Engineer: The target is Cytidyltransferase-like domain-containing protein, from Bdelloidea: MHSESTTDLSNLHFNLNSNIGDRDNVVLIMTGALNPIHRGHISIMIKTREHLERVNNFNVIAGYISPTHDDYVRRKLKNELILGRHRIEMCRRAIDEARQQHWLSIDKAECVGKLTFSPIH

The starting antibody Fv, with heavy (HC) and light (LC) chains each numbered sequentially, is: VH: EVQLVESGGDLVKPGGSLKLSCAASRFTFSDYAMSWVRQTPDKRLEWVATIVGIDSYTYYPDSVKGRFTISRDNAKNTLYLQMSSLRSEDTAMYYCARHEYGSLYYWGQGTSVTVSS VL: DVVMTQTPLSLPVSLGDQASISCRSSQSLPQSYGGSYLHWYLQKPGQSPKVLMYKASNRASGVSDRFSGSGSGTDFTLKISRVEAEDLGVYFCSQILQKSATFGAGTKLELK

A model of the two together, with the target as the first chain:
Amino acid sequence: MHSESTTDLSNLHFNLNSNIGDRDNVVLIMTGALNPIHRGHISIMIKTREHLERVNNFNVIAGYISPTHDDYVRRKLKNELILGRHRIEMCRRAIDEARQQHWLSIDKAECVGKLTFSPIH
Amino acid sequence: EVQLVESGGDLVKPGGSLKLSCAASRFTFSDYAMSWVRQTPDKRLEWVATIVGIDSYTYYPDSVKGRFTISRDNAKNTLYLQMSSLRSEDTAMYYCARHEYGSLYYWGQGTSVTVSS
Amino acid sequence: DVVMTQTPLSLPVSLGDQASISCRSSQSLPQSYGGSYLHWYLQKPGQSPKVLMYKASNRASGVSDRFSGSGSGTDFTLKISRVEAEDLGVYFCSQILQKSATFGAGTKLELK
Repeated sequence: MHSESTTDLSNLHFNLNSNIGDRDNVVLIMTGALNPIHRGHISIMIKTREHLERVNNFNVIAGYISPTHDDYVRRKLKNELILGRHRIEMCRRAIDEARQQHWLSIDKAECVGKLTFSPIH
Repeated sequence: EVQLVESGGDLVKPGGSLKLSCAASRFTFSDYAMSWVRQTPDKRLEWVATIVGIDSYTYYPDSVKGRFTISRDNAKNTLYLQMSSLRSEDTAMYYCARHEYGSLYYWGQGTSVTVSS
Repeated sequence: DVVMTQTPLSLPVSLGDQASISCRSSQSLPQSYGGSYLHWYLQKPGQSPKVLMYKASNRASGVSDRFSGSGSGTDFTLKISRVEAEDLGVYFCSQILQKSATFGAGTKLELK
């Protein structure tokens, strides 16, 4: 029943409040089935951050990995569906194994129900 | 020219409580993450608490979690540390610090807390 | 928790010497475009700590170019090219990342 925010903004706020600099702040978002997530997904986030910071002089303050809703995944992947709560946990473990938890977070809104957004910076 | 001034340090008995304050000036206080760091008598530095942002995310090491509460009043440009269930190992000089460049870039002069029977 | 190990704990020097201080983390520290998330502080006698270097190799405002920092991953080094009397004190490394912060035990730079 709870329809409040499912997005942990702690990385975004910490990095924003700890790096008050002169570069534009940006947030990266990756969406997909992530059934399950693999190292390629994390690598894309890292490489994109590096590109934006080096080439575009952005400050990437947070990245969000957003697994899609079970209904979408069921239609696309059918019997290979991993339920959203498990896909979320697999994403968390992948972030921790890659040592990226200081900026990467999971956005659970699409997986667990209605989409809830908080202002990004 | 950032200015941070701690106050409220005192001598207290074990099990007691104490509230520290840090008056901040010469910057937009609400924009910055703030921390408390203590220096124990053996001169080691220990991080104690951090408070972040509009949503007031707070972080603590296990050694103080449940006993200490960091808070801020952005209208008064003041950072607080509420300490309870004080122990002798909480004896230290307590500094407030402002984050910048991912580091504890600006430090106050400290306020002394002694927990002794 | 990430443990920060400094060596040496005491570093006796003569003025004009080159000095080198090591900091090792128990886990690899992440890096961004601006550097590794490792910081150095100097506490002079009777004073509070002050930031010296941030993100491994960036000097804080007003810090002499006699100071340089290097390293990545788990191994970091602070060097002083020519020690002056004002450099004496205790040097701390730290990481303040992953929602927790830890400090090394400190390296006391002192005259022989």

Analyst: All structures and binding changes here come from a model's predictions, not from measurements.

Engineer: Would HC Tyr32 to Phe in CDR-H1, with HC Tyr101 to Asp in CDR-H3, be worth keeping?

Analyst: Not especially; predicted binding barely changes. HC position 32 trades target Ile20 for Asn17. HC Asp101 touches target Ser18 and Ile20 but loses the backbone hydrogen bond to Ser18, while HC Ala33 and Gly53 lose theirs to target Asn17.

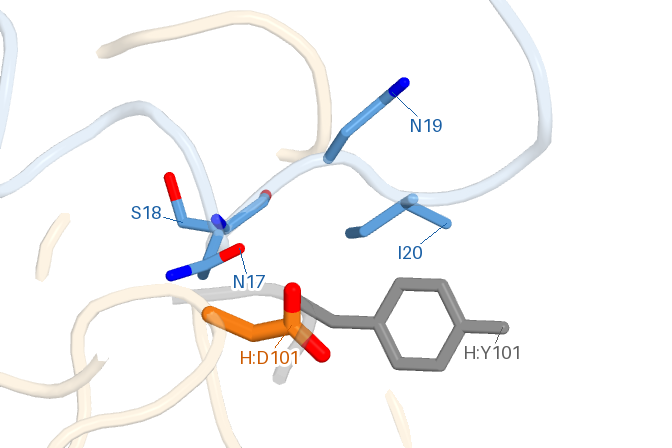
HC Tyr101 to Asp, with the old side chain gray, the new one orange, and target Asn17 through Ile20 blue. Each close-up shows one of several predicted models, with close polar atoms joined by dashes; the discussion ignores those that don't recur across predictions.

Engineer: Which way does affinity shift with LC Gln27 to Trp in CDR-L1 and LC Lys99 to Tyr in CDR-L3?

Analyst: Downward, the model predicts. The original residues hydrogen-bond to target Arg99 and Asn11, respectively. The mutant cannot be placed reliably, so its contacts offer no explanation.

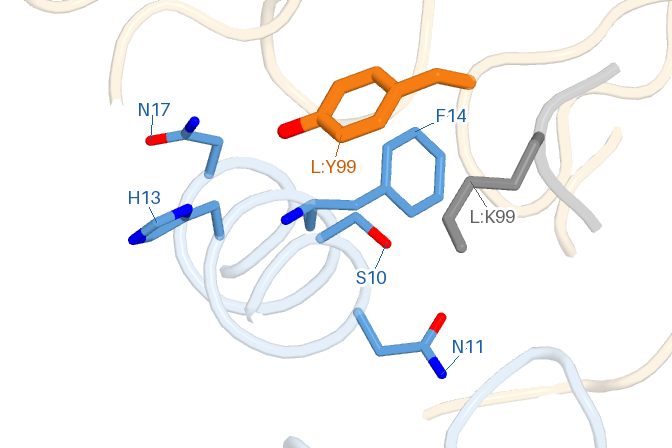
LC Lys99 to Tyr, with target Ser10, Asn11 and Phe14.

Engineer: Would HC Val52 to His in CDR-H2, plus HC His99 to Ser in CDR-H3, bind weaker or stronger?

Analyst: Weaker, by prediction. Both original residues rest against target Phe14. Disturbing that fit may be costly, but the mutant's placement is too uncertain to tell.

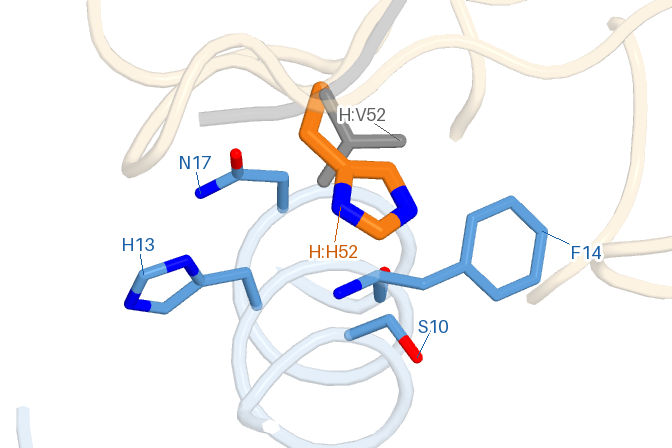
HC Val52 to His, overlaid on the earlier pose, with target His13 and Phe14.

Engineer: What would you expect from HC Ala33 to Leu in CDR-H1?

Analyst: Expect roughly unchanged binding. Leucine reaches target Phe14 and Ser18, but the backbone hydrogen bond with target Asn17 disappears, as does HC His99's contact with Phe14. Gains and losses may cancel.

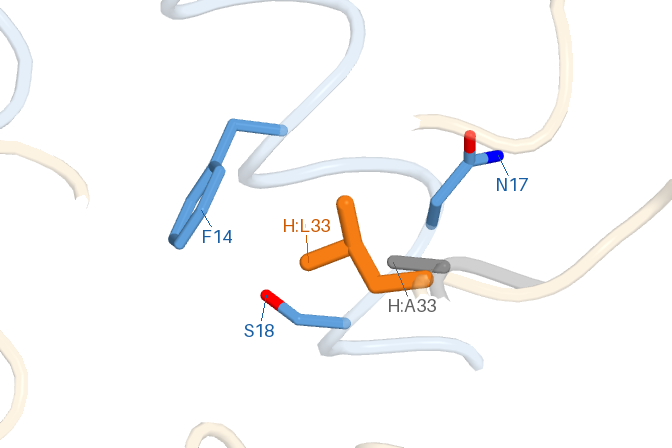
HC Ala33 to Leu, with target Phe14, Asn17 and Ser18.

Engineer: Does HC Tyr32 to Phe alone improve or spoil binding?

Analyst: Seemingly neither in the model, so the starting design stays. Either ring lies against target Ile20, suggesting the hydroxyl is dispensable.

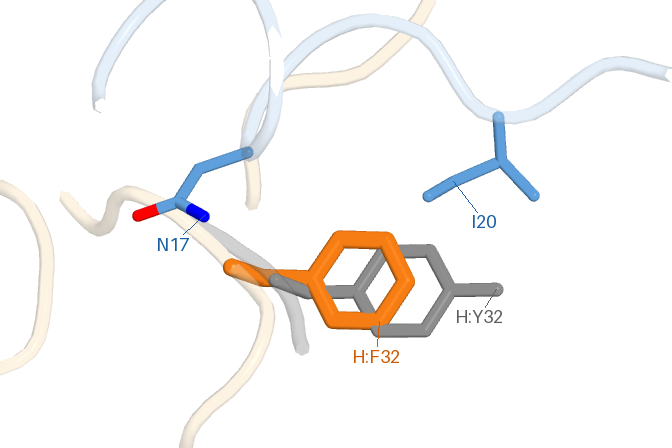
HC Tyr32 to Phe, with target Asn17 and Ile20.

Engineer: Is it worth adopting HC Glu100 to Gln in CDR-H3, together with LC Gln27 to Trp and, in CDR-L3, LC Gln98 to Asn?

Analyst: Yes, predicted binding improves, and all three carry forward. The shorter LC Asn98 shifts from target Gln101 to His102, hydrogen-bonding to its backbone. LC Trp27 keeps contact with target Arg99 without the hydrogen bond, and HC Gln100, now uncharged, still only grazes target Ser18 and Ile20. No single edit can be credited, though tolerance of LC Trp27 casts suspicion on the earlier LC Tyr99.

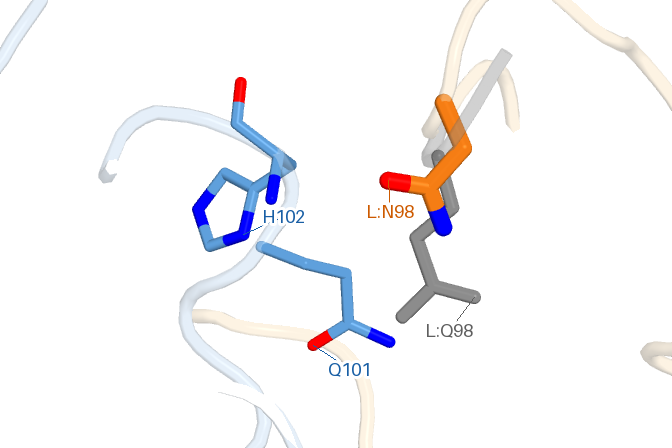
LC Gln98 to Asn, with target Gln101 and His102.

Engineer: Where does affinity go with HC Tyr101 to Gln and LC Lys99 to Thr?

Analyst: It is predicted to drop below the best design so far. HC Gln101 keeps the backbone bond to target Ser18 but loses Ile20 and Gly21. LC Thr99 gives up lysine's contacts with target Ser10, Asn11 and Phe14, perhaps for lack of reach. Either edit could be responsible.

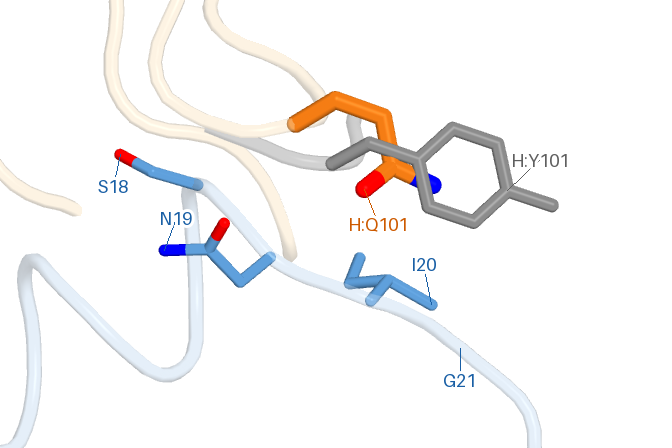
HC Tyr101 to Gln, with target Ser18 through Gly21.

Engineer: Is binding weaker or stronger with HC Ala33 to Tyr, HC Val52 to Lys and, in CDR-L1, LC Ser32 to Asn?

Analyst: Weaker is the prediction, and the antibody sits differently. HC position 33 leaves target Asn17 for Ser10, Asn11 and Phe14, while HC position 52 leaves target His13 and Phe14 for Asp8 and Ser105. LC Asn32 remains peripheral. The larger HC side chains may not fit the original arrangement together.

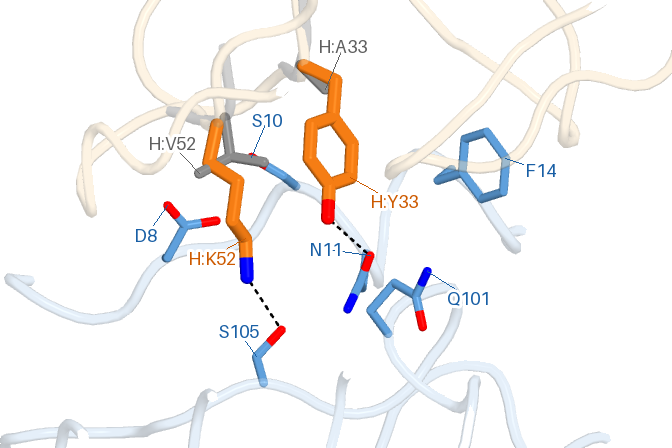
HC Ala33 to Tyr and Val52 to Lys, the old binder overlaid on the new pose, with target Asp8, Asn11, Phe14 and Ser105.

Engineer: What should I expect from LC Lys99 to Arg?

Analyst: Expect about the same binding, so lysine stays. Arginine, also long and positive, preserves the contacts with target Ser10, Asn11 and Phe14. It adds hydrogen bonding to Ser10, but LC Asn98 loses its bond to target His102.

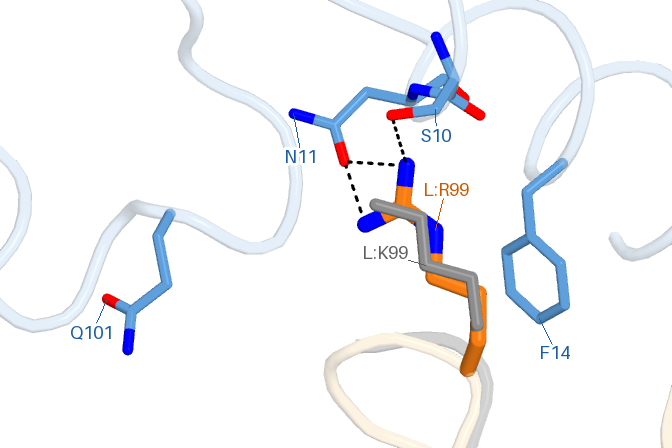
LC Lys99 to Arg, with target Ser10, Asn11 and Phe14.

Engineer: Does HC Gly102 to His, in CDR-H3, help or spoil binding?

Analyst: It helps in the model, and is kept. The backbone bond with target Ser18 survives, and where glycine has no side chain, histidine meets target Asn15 and Asn19, hydrogen-bonding to the latter. Its polar ring plausibly suits these amides. HC Gln100 also gains a bond to the target Ile20 backbone, although LC Lys55 loses its bond to target Asn19.

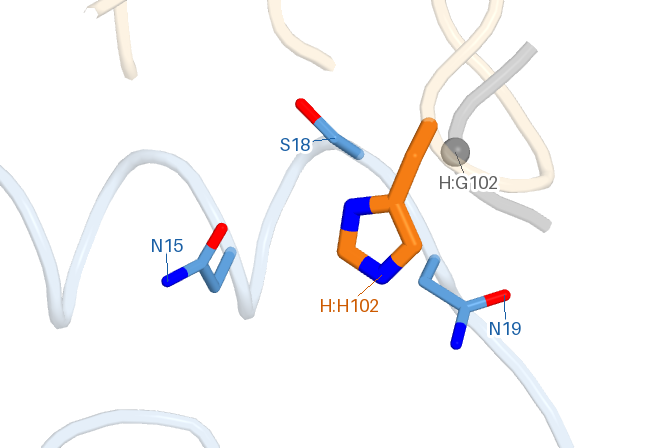
HC Gly102 to His, with target Asn15, Ser18 and Asn19.

Engineer: Would LC Trp27 to Leu, Asn98 to Met and Lys99 to Arg be worth keeping together?

Analyst: Not especially; computed binding hardly moves. LC Leu27 still touches target Arg99, and LC Met98 swaps target Gln101 for Ser10, Asn11 and Phe14. LC Arg99 forms a salt bridge with target Asp8 but leaves Asn11 and Phe14, and HC His102 loses its bond to target Asn19. It looks like an even trade.

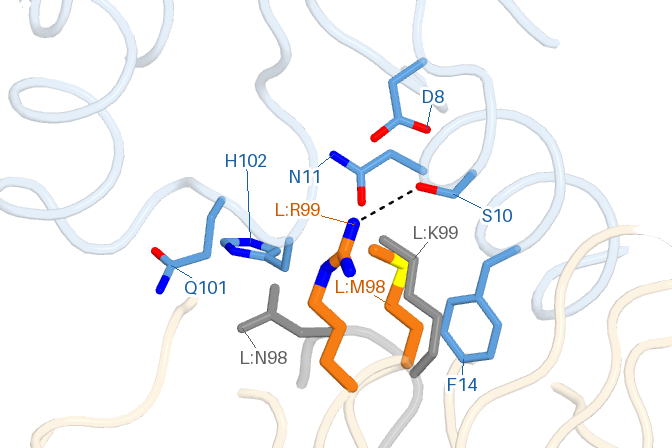
LC Lys99 to Arg and Asn98 to Met, with target Asp8, Ser10, Asn11 and Phe14.

Engineer: In which direction do LC Pro30 to Thr and Ser36 to Thr, both in CDR-L1, move affinity?

Analyst: Upward, by prediction, and both carry forward. LC Pro30's contact with target His102 goes, and neither threonine steadily touches the target, so the effect seems indirect, perhaps through loop shape. Elsewhere, LC Gln31 and HC Tyr59 gain hydrogen bonds to target Gln100 and Ser10, respectively, and HC Thr50 meets target Phe14. Some contacts lapse, including HC His102's with target Asn15.

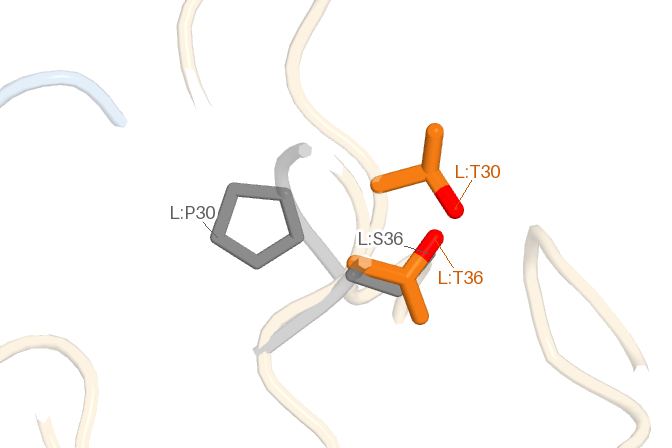
LC Pro30 to Thr and Ser36 to Thr, the old binder overlaid on the new pose, with no target residue near enough to draw.

Engineer: Would a mutant with LC Leu97 to Thr and Asn98 to Thr, in CDR-L3, bind weaker or stronger?

Analyst: Far weaker, the model predicts. Beforehand, both residues touch target His102, and LC Asn98 also meets target Gln101. Short, branched threonines may fit poorly there, but no dependable structure emerges to check that.

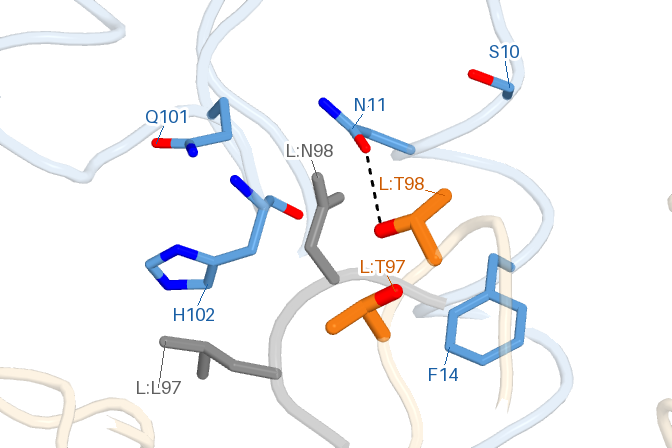
LC Leu97 to Thr and Asn98 to Thr, with target Phe14, Gln101 and His102.

Engineer: What do you expect from HC Tyr57 to Glu and Tyr59 to Lys, in CDR-H2?

Analyst: Expect much weaker binding. HC Tyr57 lies across target Leu9, Ser10 and His13 and hydrogen-bonds to the Leu9 backbone; glutamate retains only the Ser10 contact. HC Lys59 loses tyrosine's bond to target Ser10. Flexible, charged side chains seem poor substitutes for this pair of rings.

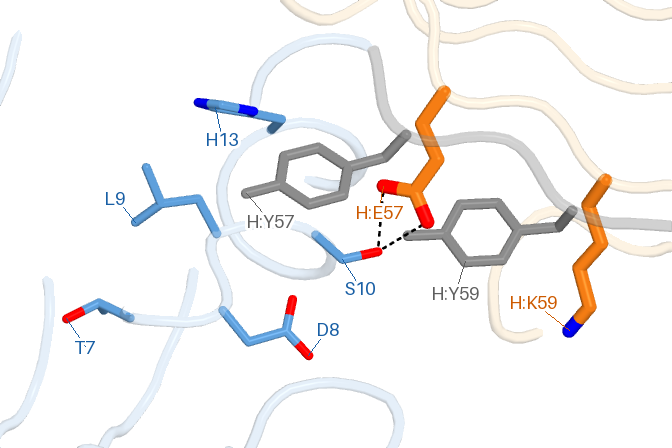
HC Tyr57 to Glu and Tyr59 to Lys, with target Leu9, Ser10 and His13.

Engineer: Which design is best overall?

Analyst: The one combining HC Glu100 to Gln and Gly102 to His with LC Gln27 to Trp, Pro30 to Thr, Ser36 to Thr and Gln98 to Asn. It is predicted to bind far better than the start: VH: EVQLVESGGDLVKPGGSLKLSCAASRFTFSDYAMSWVRQTPDKRLEWVATIVGIDSYTYYPDSVKGRFTISRDNAKNTLYLQMSSLRSEDTAMYYCARHQYHSLYYWGQGTSVTVSS VL: DVVMTQTPLSLPVSLGDQASISCRSSWSLTQSYGGTYLHWYLQKPGQSPKVLMYKASNRASGVSDRFSGSGSGTDFTLKISRVEAEDLGVYFCSQILNKSATFGAGTKLELK

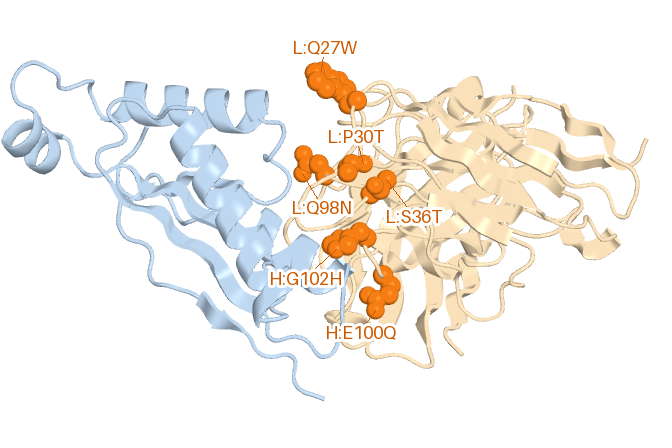
The final complex, with the target pale blue, the binder pale orange and the changed side chains as orange spheres.

Engineer: What does this target want from a binder?

Analyst: The predictions favor backbone hydrogen bonds from HC positions 31, 33 and 53 to target Asn17, and from HC 101 and 102 to target Ser18. Histidine at HC 102, beside target Asn19, is the only gain traced to a single edit. They also favor keeping compact HC Ala33 and Val52, along with HC His99, around target Phe14, and tyrosines at HC 57 and 59 near target Ser10.

On the LC, they favor Leu97 and Asn98 against target His102, and a long, positive side chain at 99 near target Ser10 and Asn11. The preferred CDR-L1 has threonines at 30 and 36, with LC Tyr33 against target Ile46, Arg49, Glu50 and Trp103.

They discourage bulky residues at HC 52, charges at HC 57 and 59, threonines at LC 97 and 98, and tyrosine or threonine at LC 99, though each warning comes from combined edits.